# Reading a nanobody's interface with a response regulatory protein

The target is a bacterial response regulatory domain-containing protein, possibly just one domain of it. The site of interest spans helices, strands and loops, mixing hydrophobic and charged side chains.

Target sequence: MTHARSARAVPDPRLTILVLEDEPEVREALEADLAPFADIARVEPAEDVPDAHAVLDEVAADGDVLALVLADHRLPGRSGTDFLVELMASGRHPHVRTVLVTGQADHADTIRAVNEGGLDYYVAKPWNPDDLRALVRRQLTEYVLWSGADPVPHLRVLETERALEAVRGRSEL

The binder is a nanobody (VHH), with binding loops CDR1, CDR2 and CDR3, and it starts without a reliable predicted placement on the target.

Starting sequence: QLQLVESGGGLVQAGGSMRLSCAASRNIINYTMGWHRQAPGKQRELVAKIKGSFTVYADSVKGRFTISRDNTKNTVYLQMNSLKVEDTAVYYCAAGHIDTGDFYWGQGTQVTVSS

Structure prediction before any mutation:
Amino acid sequence: MTHARSARAVPDPRLTILVLEDEPEVREALEADLAPFADIARVEPAEDVPDAHAVLDEVAADGDVLALVLADHRLPGRSGTDFLVELMASGRHPHVRTVLVTGQADHADTIRAVNEGGLDYYVAKPWNPDDLRALVRRQLTEYVLWSGADPVPHLRVLETERALEAVRGRSEL
Amino acid sequence: QLQLVESGGGLVQAGGSMRLSCAASRNIINYTMGWHRQAPGKQRELVAKIKGSFTVYADSVKGRFTISRDNTKNTVYLQMNSLKVEDTAVYYCAAGHIDTGDFYWGQGTQVTVSS
Repeated sequence: MTHARSARAVPDPRLTILVLEDEPEVREALEADLAPFADIARVEPAEDVPDAHAVLDEVAADGDVLALVLADHRLPGRSGTDFLVELMASGRHPHVRTVLVTGQADHADTIRAVNEGGLDYYVAKPWNPDDLRALVRRQLTEYVLWSGADPVPHLRVLETERALEAVRGRSEL
Repeated sequence: QLQLVESGGGLVQAGGSMRLSCAASRNIINYTMGWHRQAPGKQRELVAKIKGSFTVYADSVKGRFTISRDNTKNTVYLQMNSLKVEDTAVYYCAAGHIDTGDFYWGQGTQVTVSS
């Protein structure tokens, strides 16, 4: 079984992390800090909402899935919070994890969005890279658990023990 | 550790309604609660989830199913209306702790929709 899969040109769907941030330096810093995920996951930058949609179209065309969006709260012409809420409400990505990237001036709005608006988490700017990577690993694990996807192809980007324990719990039925 | 026990499944005719319940062994206020289903030969899929008052539904059930919860009873419900044969599956309750991410499944309850 395993040997046959290693011979194929079409692997399992990759988990996609969309990084939606209009400031190039911040976007590049996020990409750099997420580089350790890129061997297995797909890390895709976008500079605005139209660009994000184009990236998502490419992801779907490639047979991959959207697992996580990191969106800046301040985007050209609209709030990142509103984009994330609309994305979740569309039903096209029912499992997507939504993380707001936010500055200190937006702190109260961010807490309300997470507690009341259904967003999954937030990242305060500036961030610690190790904390960001731990957050992303947790969010990808949540995606796999809520979506019911097989965690095995993705284990190196997940919280491995949590993912495997949840799968074993299902088997005990 | 959180334990989840589903009930309410069974046999129903297409077009009918059914309500599933999921009783939790402890307070669920700090959990995202949800329902998944798995049809024979298919992957387990999200049906609905609820965090606070915010709800998400799979496209295939939107408008027909309603997730709700009663935190005083530590119980989550799935009201299923206008049932279709393709809704036939084992339905699993799921819980994810909002802060820690700890994740739990129930044992599942069979829903069979006959034509």

Numbering is sequential along each chain and follows no antibody scheme. Substitutions always belong to the binder. All structures and outcomes are computed predictions, unconfirmed by experiment.

## M33V/A94I/G96S

Q: What does M33V in CDR1, with A94I/G96S in CDR3, do to the starting design?

A: The modelled interface improves, making this mutant the running best. Binder Ile94 and Ser96 rest against target Trp146, which binder Val33 grazes, and the serine hydrogen-bonds to target Glu142. Covering an aromatic ring while satisfying a nearby carboxylate plausibly helps, though no single substitution can claim the credit.

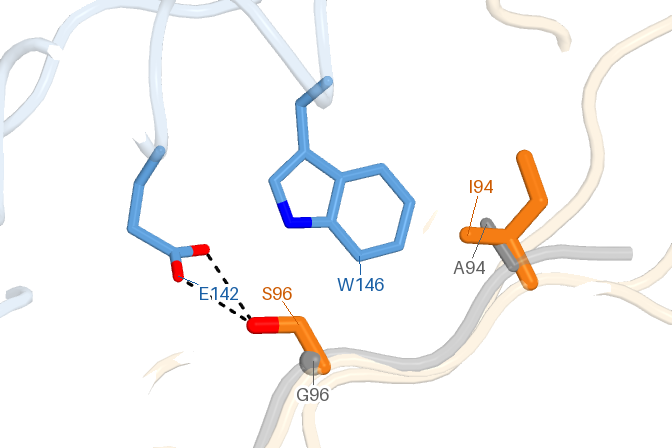
G96S and A94I beside target Glu142 and Trp146, with old side chains gray, new ones orange and target residues blue. These views use one predicted model apiece and draw its polar contacts as dashes; the description keeps to bonds found in a majority of the models.

## K51L/D99Y/F103L

Q: How does the more hydrophobic K51L/D99Y/F103L fare?

A: The modelled interface deteriorates sharply. Previously, binder Lys51 hydrogen-bonds to the backbone of target Leu119, binder Asp99 bonds through its backbone to target Arg138, and binder Phe103 lies against target Leu145 and Trp146. The mutant has no dependable placement, so the responsible change is unclear.

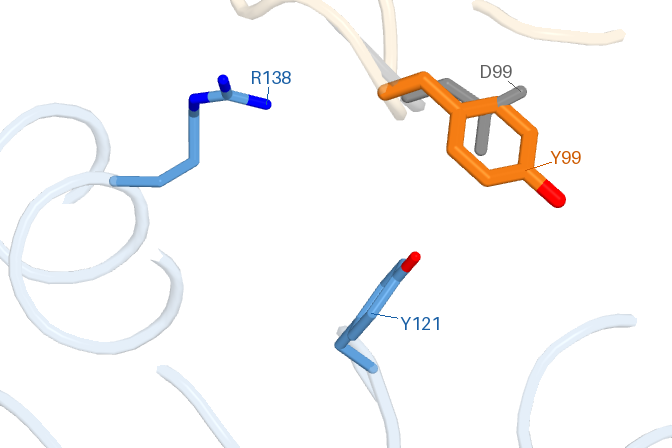
D99Y laid onto the earlier design's pose, near target Tyr121 and Arg138.

## S96Q

Q: What happens when S96Q lengthens a polar side chain in CDR3?

A: The modelled interface deteriorates. Serine's contacts with target Glu142 and Trp146 give way to an uncertain placement. Glutamine can also hydrogen-bond, but may be too long here.

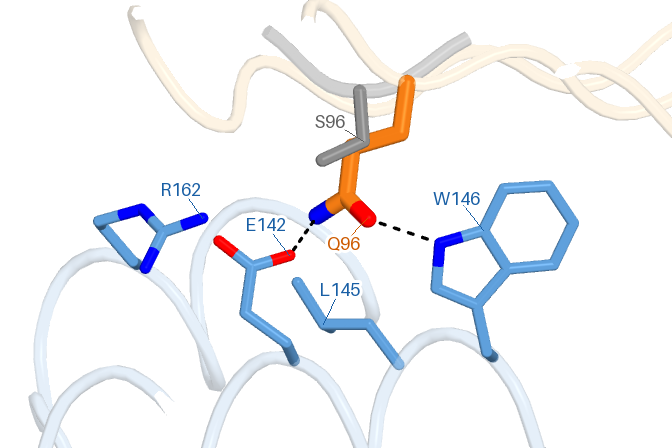
S96Q with target Glu142, Leu145, Trp146 and Arg162.

## D99K/F103Q

Q: What follows from D99K/F103Q in CDR3?

A: This pair makes the modelled interface deteriorate. It reverses a charge near target Arg138 and removes a ring from target Leu145 and Trp146. Repulsion from the arginine is possible, but the mutant cannot be placed reliably enough to tell.

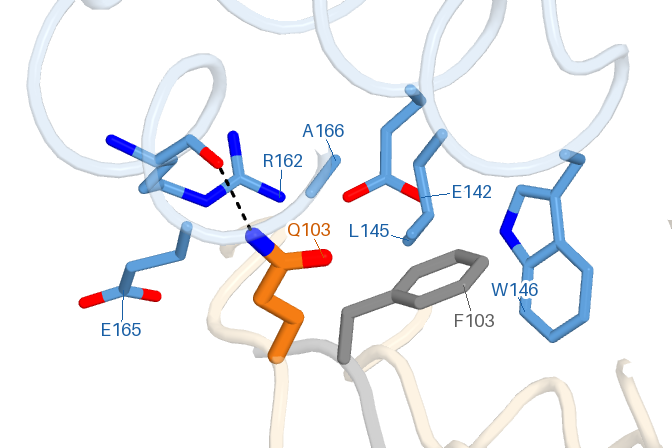
F103Q among target Leu145, Trp146, Arg162 and Ala166.

## F54Q

Q: How does F54Q, in CDR2, compare with the running best?

A: The modelled interface deteriorates. Phenylalanine sits against target Met88 and Gly118, whereas glutamine leaves the binder's position unresolved. This patch probably prefers a broad ring to a flexible amide.

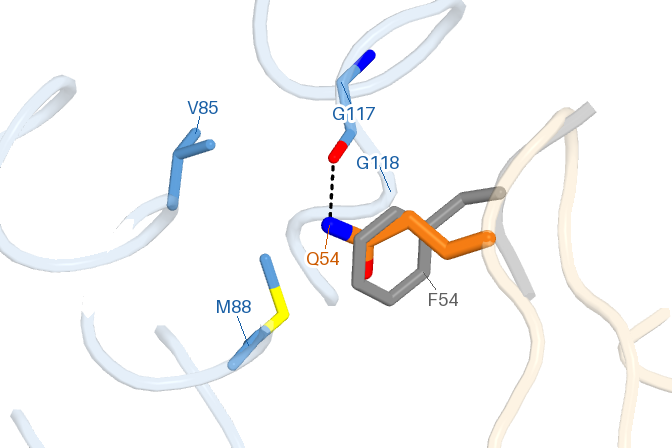
F54Q near target Val85, Met88, Gly117 and Gly118.

## F54Y/D102P/F103W

Q: What do two aromatic swaps and a proline, F54Y/D102P/F103W, bring?

A: With these, the modelled interface deteriorates. Both original rings lie on hydrophobic target patches, while binder Asp102 just reaches target Arg162. No convincing arrangement emerges afterward; added bulk or proline's backbone restraint could be responsible.

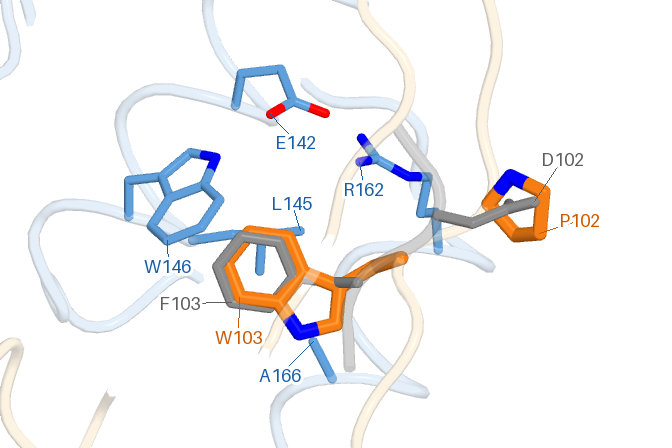
F103W and D102P beside target Leu145, Trp146 and Arg162.

## K49Y/I98K

Q: What is the effect of K49Y in CDR2 with I98K in CDR3?

A: The modelled interface improves greatly, and both substitutions join the running best. Binder Lys49 touches target Trp146 but sits near the similarly charged target Arg97. Tyrosine keeps the tryptophan contact and adds packing and a hydrogen bond with target His95. Binder Lys98 only brushes target Val114 and Tyr121, where isoleucine has no steady partner. Charge relief and better packing are plausible causes, though neither substitution is tested alone.

Elsewhere, binder Lys51 shifts its hydrogen bond from the backbone of target Leu119 to that of Val96, meeting target Asp120 and approaching Arg97. Binder His36 loses its contacts with target Trp146.

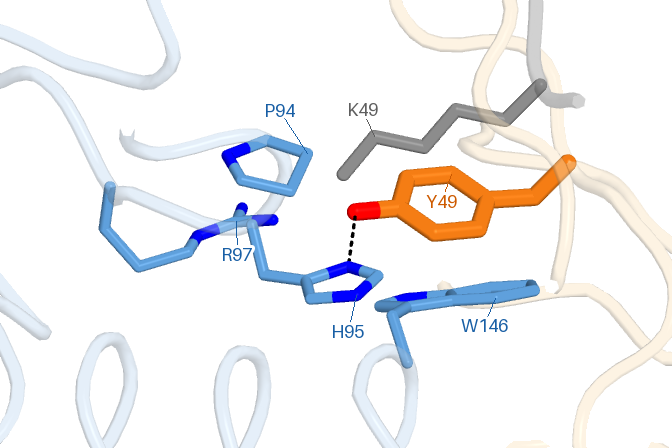
K49Y with target Pro94, His95, Arg97 and Trp146.

## G34S

Q: What does adding a small side chain to CDR1 through G34S do?

A: The modelled interface deteriorates severely. Glycine skims target Trp146, and with serine the placement becomes unreliable. There may be no room for a side chain so near the ring.

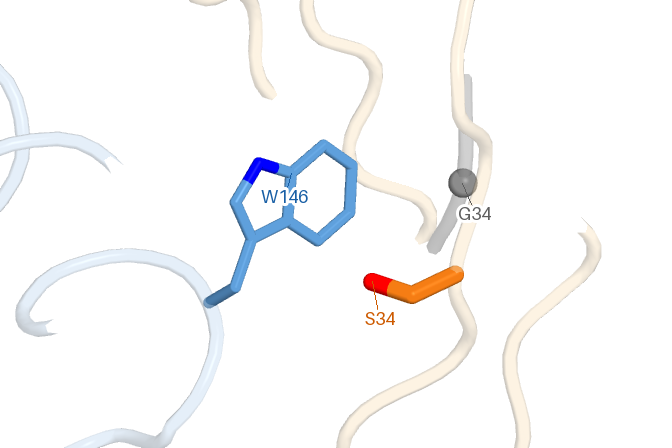
G34S next to target Trp146.

## F103Q

Q: How does F103Q fare on its own?

A: The modelled interface improves, and this mutant becomes the running best. Phenylalanine contacts target Glu142, Leu145, Arg162 and Ala166; glutamine keeps only the leucine. However, the backbone of binder Thr100 gains a hydrogen bond to target Arg162, suggesting that CDR3 settles differently. The earlier D99K/F103Q result may reflect D99K or the different parent design.

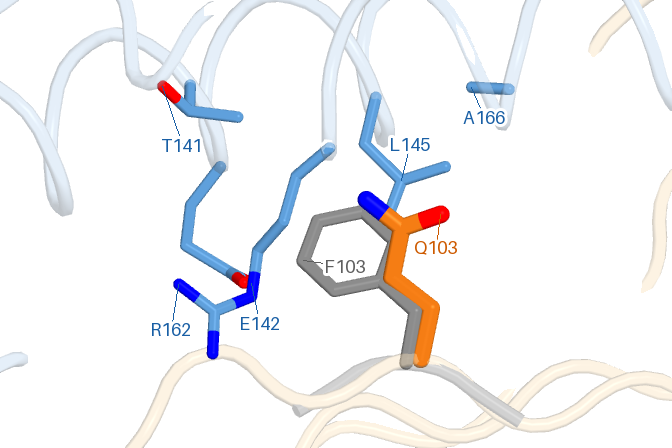
F103Q among target Glu142, Leu145, Arg162 and Ala166.

## T32F/Y49M/G101D

Q: What comes of changing all three loops with T32F/Y49M/G101D?

A: The modelled interface deteriorates markedly. In the running best, binder Thr32 and Tyr49 touch target Trp146, and the backbone of binder Gly101 bonds to target Arg162. The mutant lacks a trustworthy placement, perhaps through crowding or the loss of tyrosine's bond to target His95.

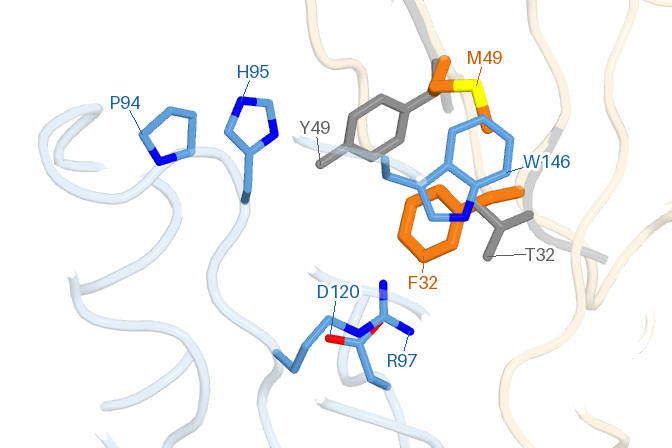
T32F and Y49M laid onto the earlier design's pose, near target His95, Arg97 and Trp146.

## F54Y/K98L

Q: Where does F54Y/K98L leave the design?

A: The modelled interface is essentially unchanged, so the running best stays. Binder Tyr54 still lies against target Met88, exchanging packing with target Ala89 and Gly118 for hydrogen bonds to the target backbone at Met88 and Pro94. Binder Leu98 loses lysine's faint contacts, and binder Lys51 loses its bond to target Val96. Gains and losses may cancel.

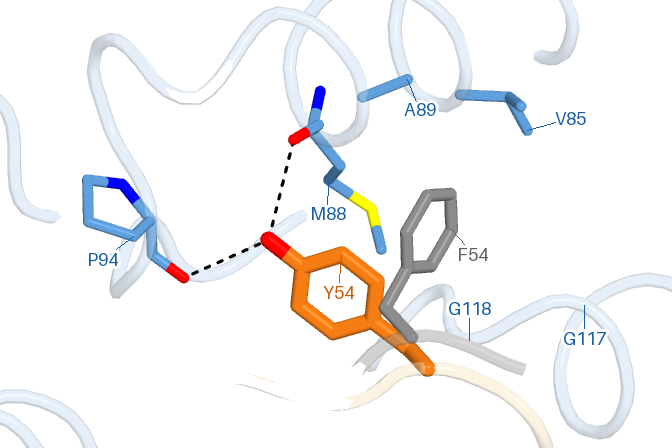
F54Y beside target Met88, Ala89, Pro94 and Gly118.

## K51N/S96G

Q: What happens when K51N/S96G trims two side chains?

A: A steep deterioration of the modelled interface follows. Asparagine cannot reproduce lysine's salt bridge with target Asp120, and glycine lacks serine's hydroxyl for target Glu142. Either loss could explain why the placement becomes uncertain.

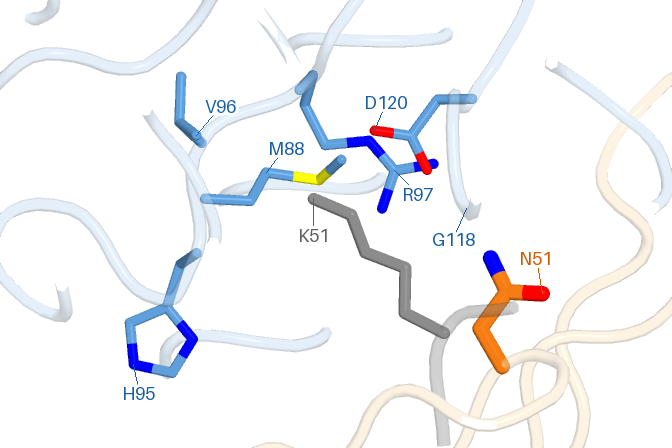
K51N laid onto the earlier design's pose, near target Val96, Arg97 and Asp120.

## V33M/Y49K/T100N

Q: How does V33M/Y49K/T100N, which restores two starting residues, compare?

A: The modelled interface deteriorates heavily. Beforehand, binder Val33 grazes target Trp146, binder Tyr49 bonds to target His95, and the backbone of binder Thr100 bonds to target Arg138 and Arg162. No reliable arrangement remains; returning a positive charge near target Arg97 may contribute.

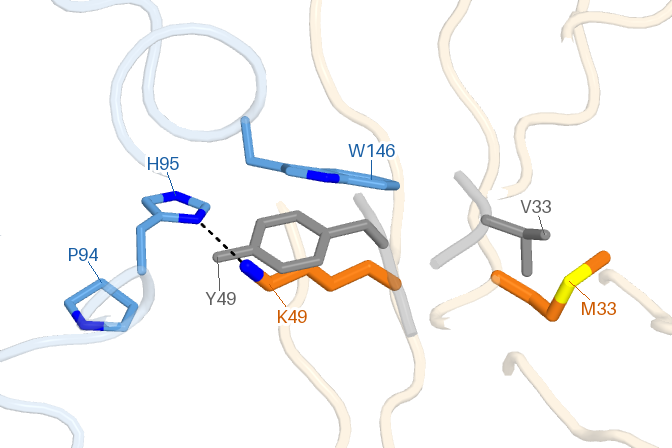
Y49K and V33M with target Pro94, His95 and Trp146.

## Y49K/S96G

Q: What about the double reversion Y49K/S96G?

A: Here the modelled interface deteriorates drastically, leaving the binder's position in doubt. Tyrosine and serine both touch target Trp146 while hydrogen-bonding to target His95 and Glu142, respectively. Replacing them probably sacrifices packing and polar pairing together.

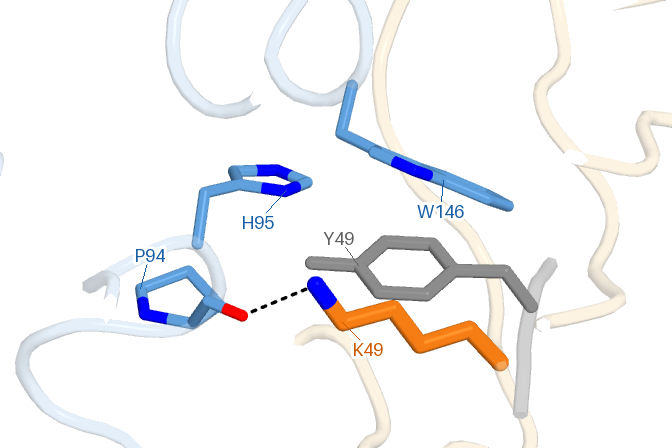
Y49K beside target Pro94, His95 and Trp146.

## T32W/S96R

Q: What do the larger side chains of T32W/S96R do?

A: They make the modelled interface deteriorate sharply. Compact threonine and serine fit against target Trp146, whereas their replacements yield no credible placement. Overfilling the space around that ring is a likely explanation.

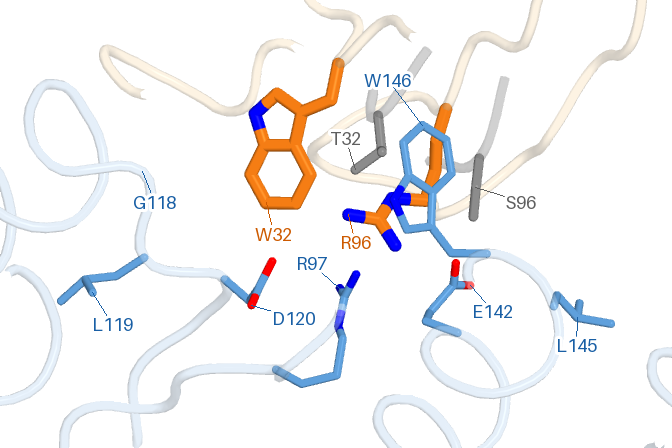
S96R and T32W among target Asp120, Glu142 and Trp146.

## G52Y/S96T/D102S

Q: What results from G52Y in CDR2 with S96T/D102S in CDR3?

A: The modelled interface deteriorates. Binder Tyr52 brushes target Gly118, as glycine does, and also target Asn115. Binder Thr96 keeps serine's contacts, adding a hydrogen bond to target Trp146 and packing with target Glu142. However, binder Ser102 forfeits aspartate's salt bridge to target Arg162. Binder Arg44 also loses its bond to target Gly169, and binder Lys51 its bond to target Val96 and packing with Asp120. These losses seem to outweigh the gains.

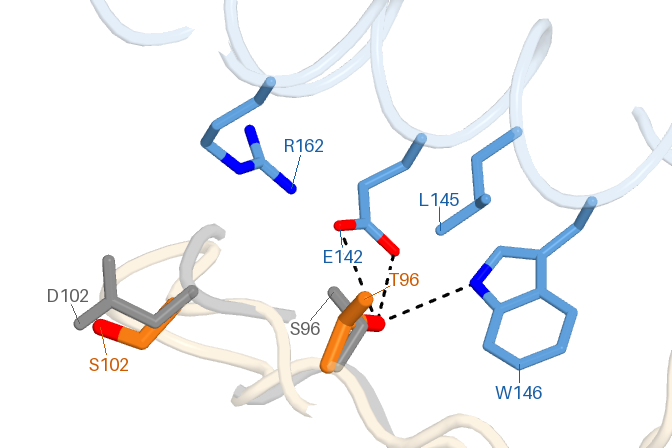
S96T and D102S with target Glu142, Trp146 and Arg162.

## What this target asks of a binder

The overall best is M33V/K49Y/A94I/G96S/I98K/F103Q. Its modelled interface improves greatly on the start and is predicted with moderate confidence.

Final sequence: QLQLVESGGGLVQAGGSMRLSCAASRNIINYTVGWHRQAPGKQRELVAYIKGSFTVYADSVKGRFTISRDNTKNTVYLQMNSLKVEDTAVYYCIASHKDTGDQYWGQGTQVTVSS

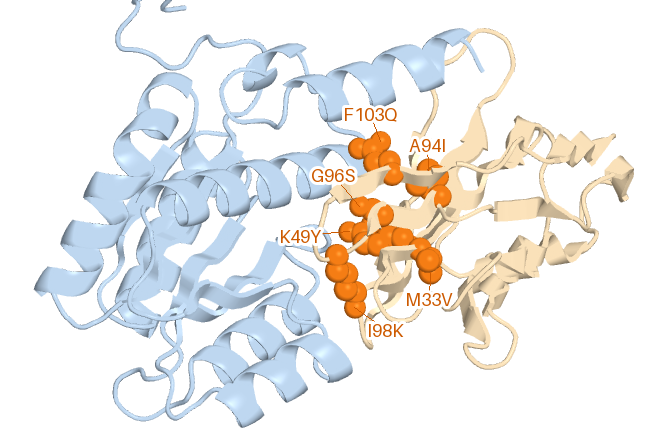
The whole final complex, with the target pale blue, the binder pale orange and side chains that differ from the start as orange spheres.

The predictions favor surrounding target Trp146 with closely fitting binder residues: compact Thr32, hydrophobic Ile94, aromatic Tyr49 bonding to target His95, and small Ser96 bonding to target Glu142, with glycine kept at binder position 34. They also favor an aromatic ring at binder position 54 against target Met88, while glutamine suits position 103 beside target Leu145.

Around this core, the preferred design pairs binder Lys51 with target Asp120 and binder Asp102 with target Arg162. The binder backbone at positions 99 to 101 engages target Arg138 and Arg162. In the binder's framework, His36 and Trp105 meet target Leu145, and binder Arg44 meets target Gly169 and Arg170.

The predictions discourage even a serine at binder position 34, a long side chain at 96 and glutamine at 54. Less certainly, because those substitutions come in groups, they argue against bulk at 32, positive charge at 49 and removing either salt bridge.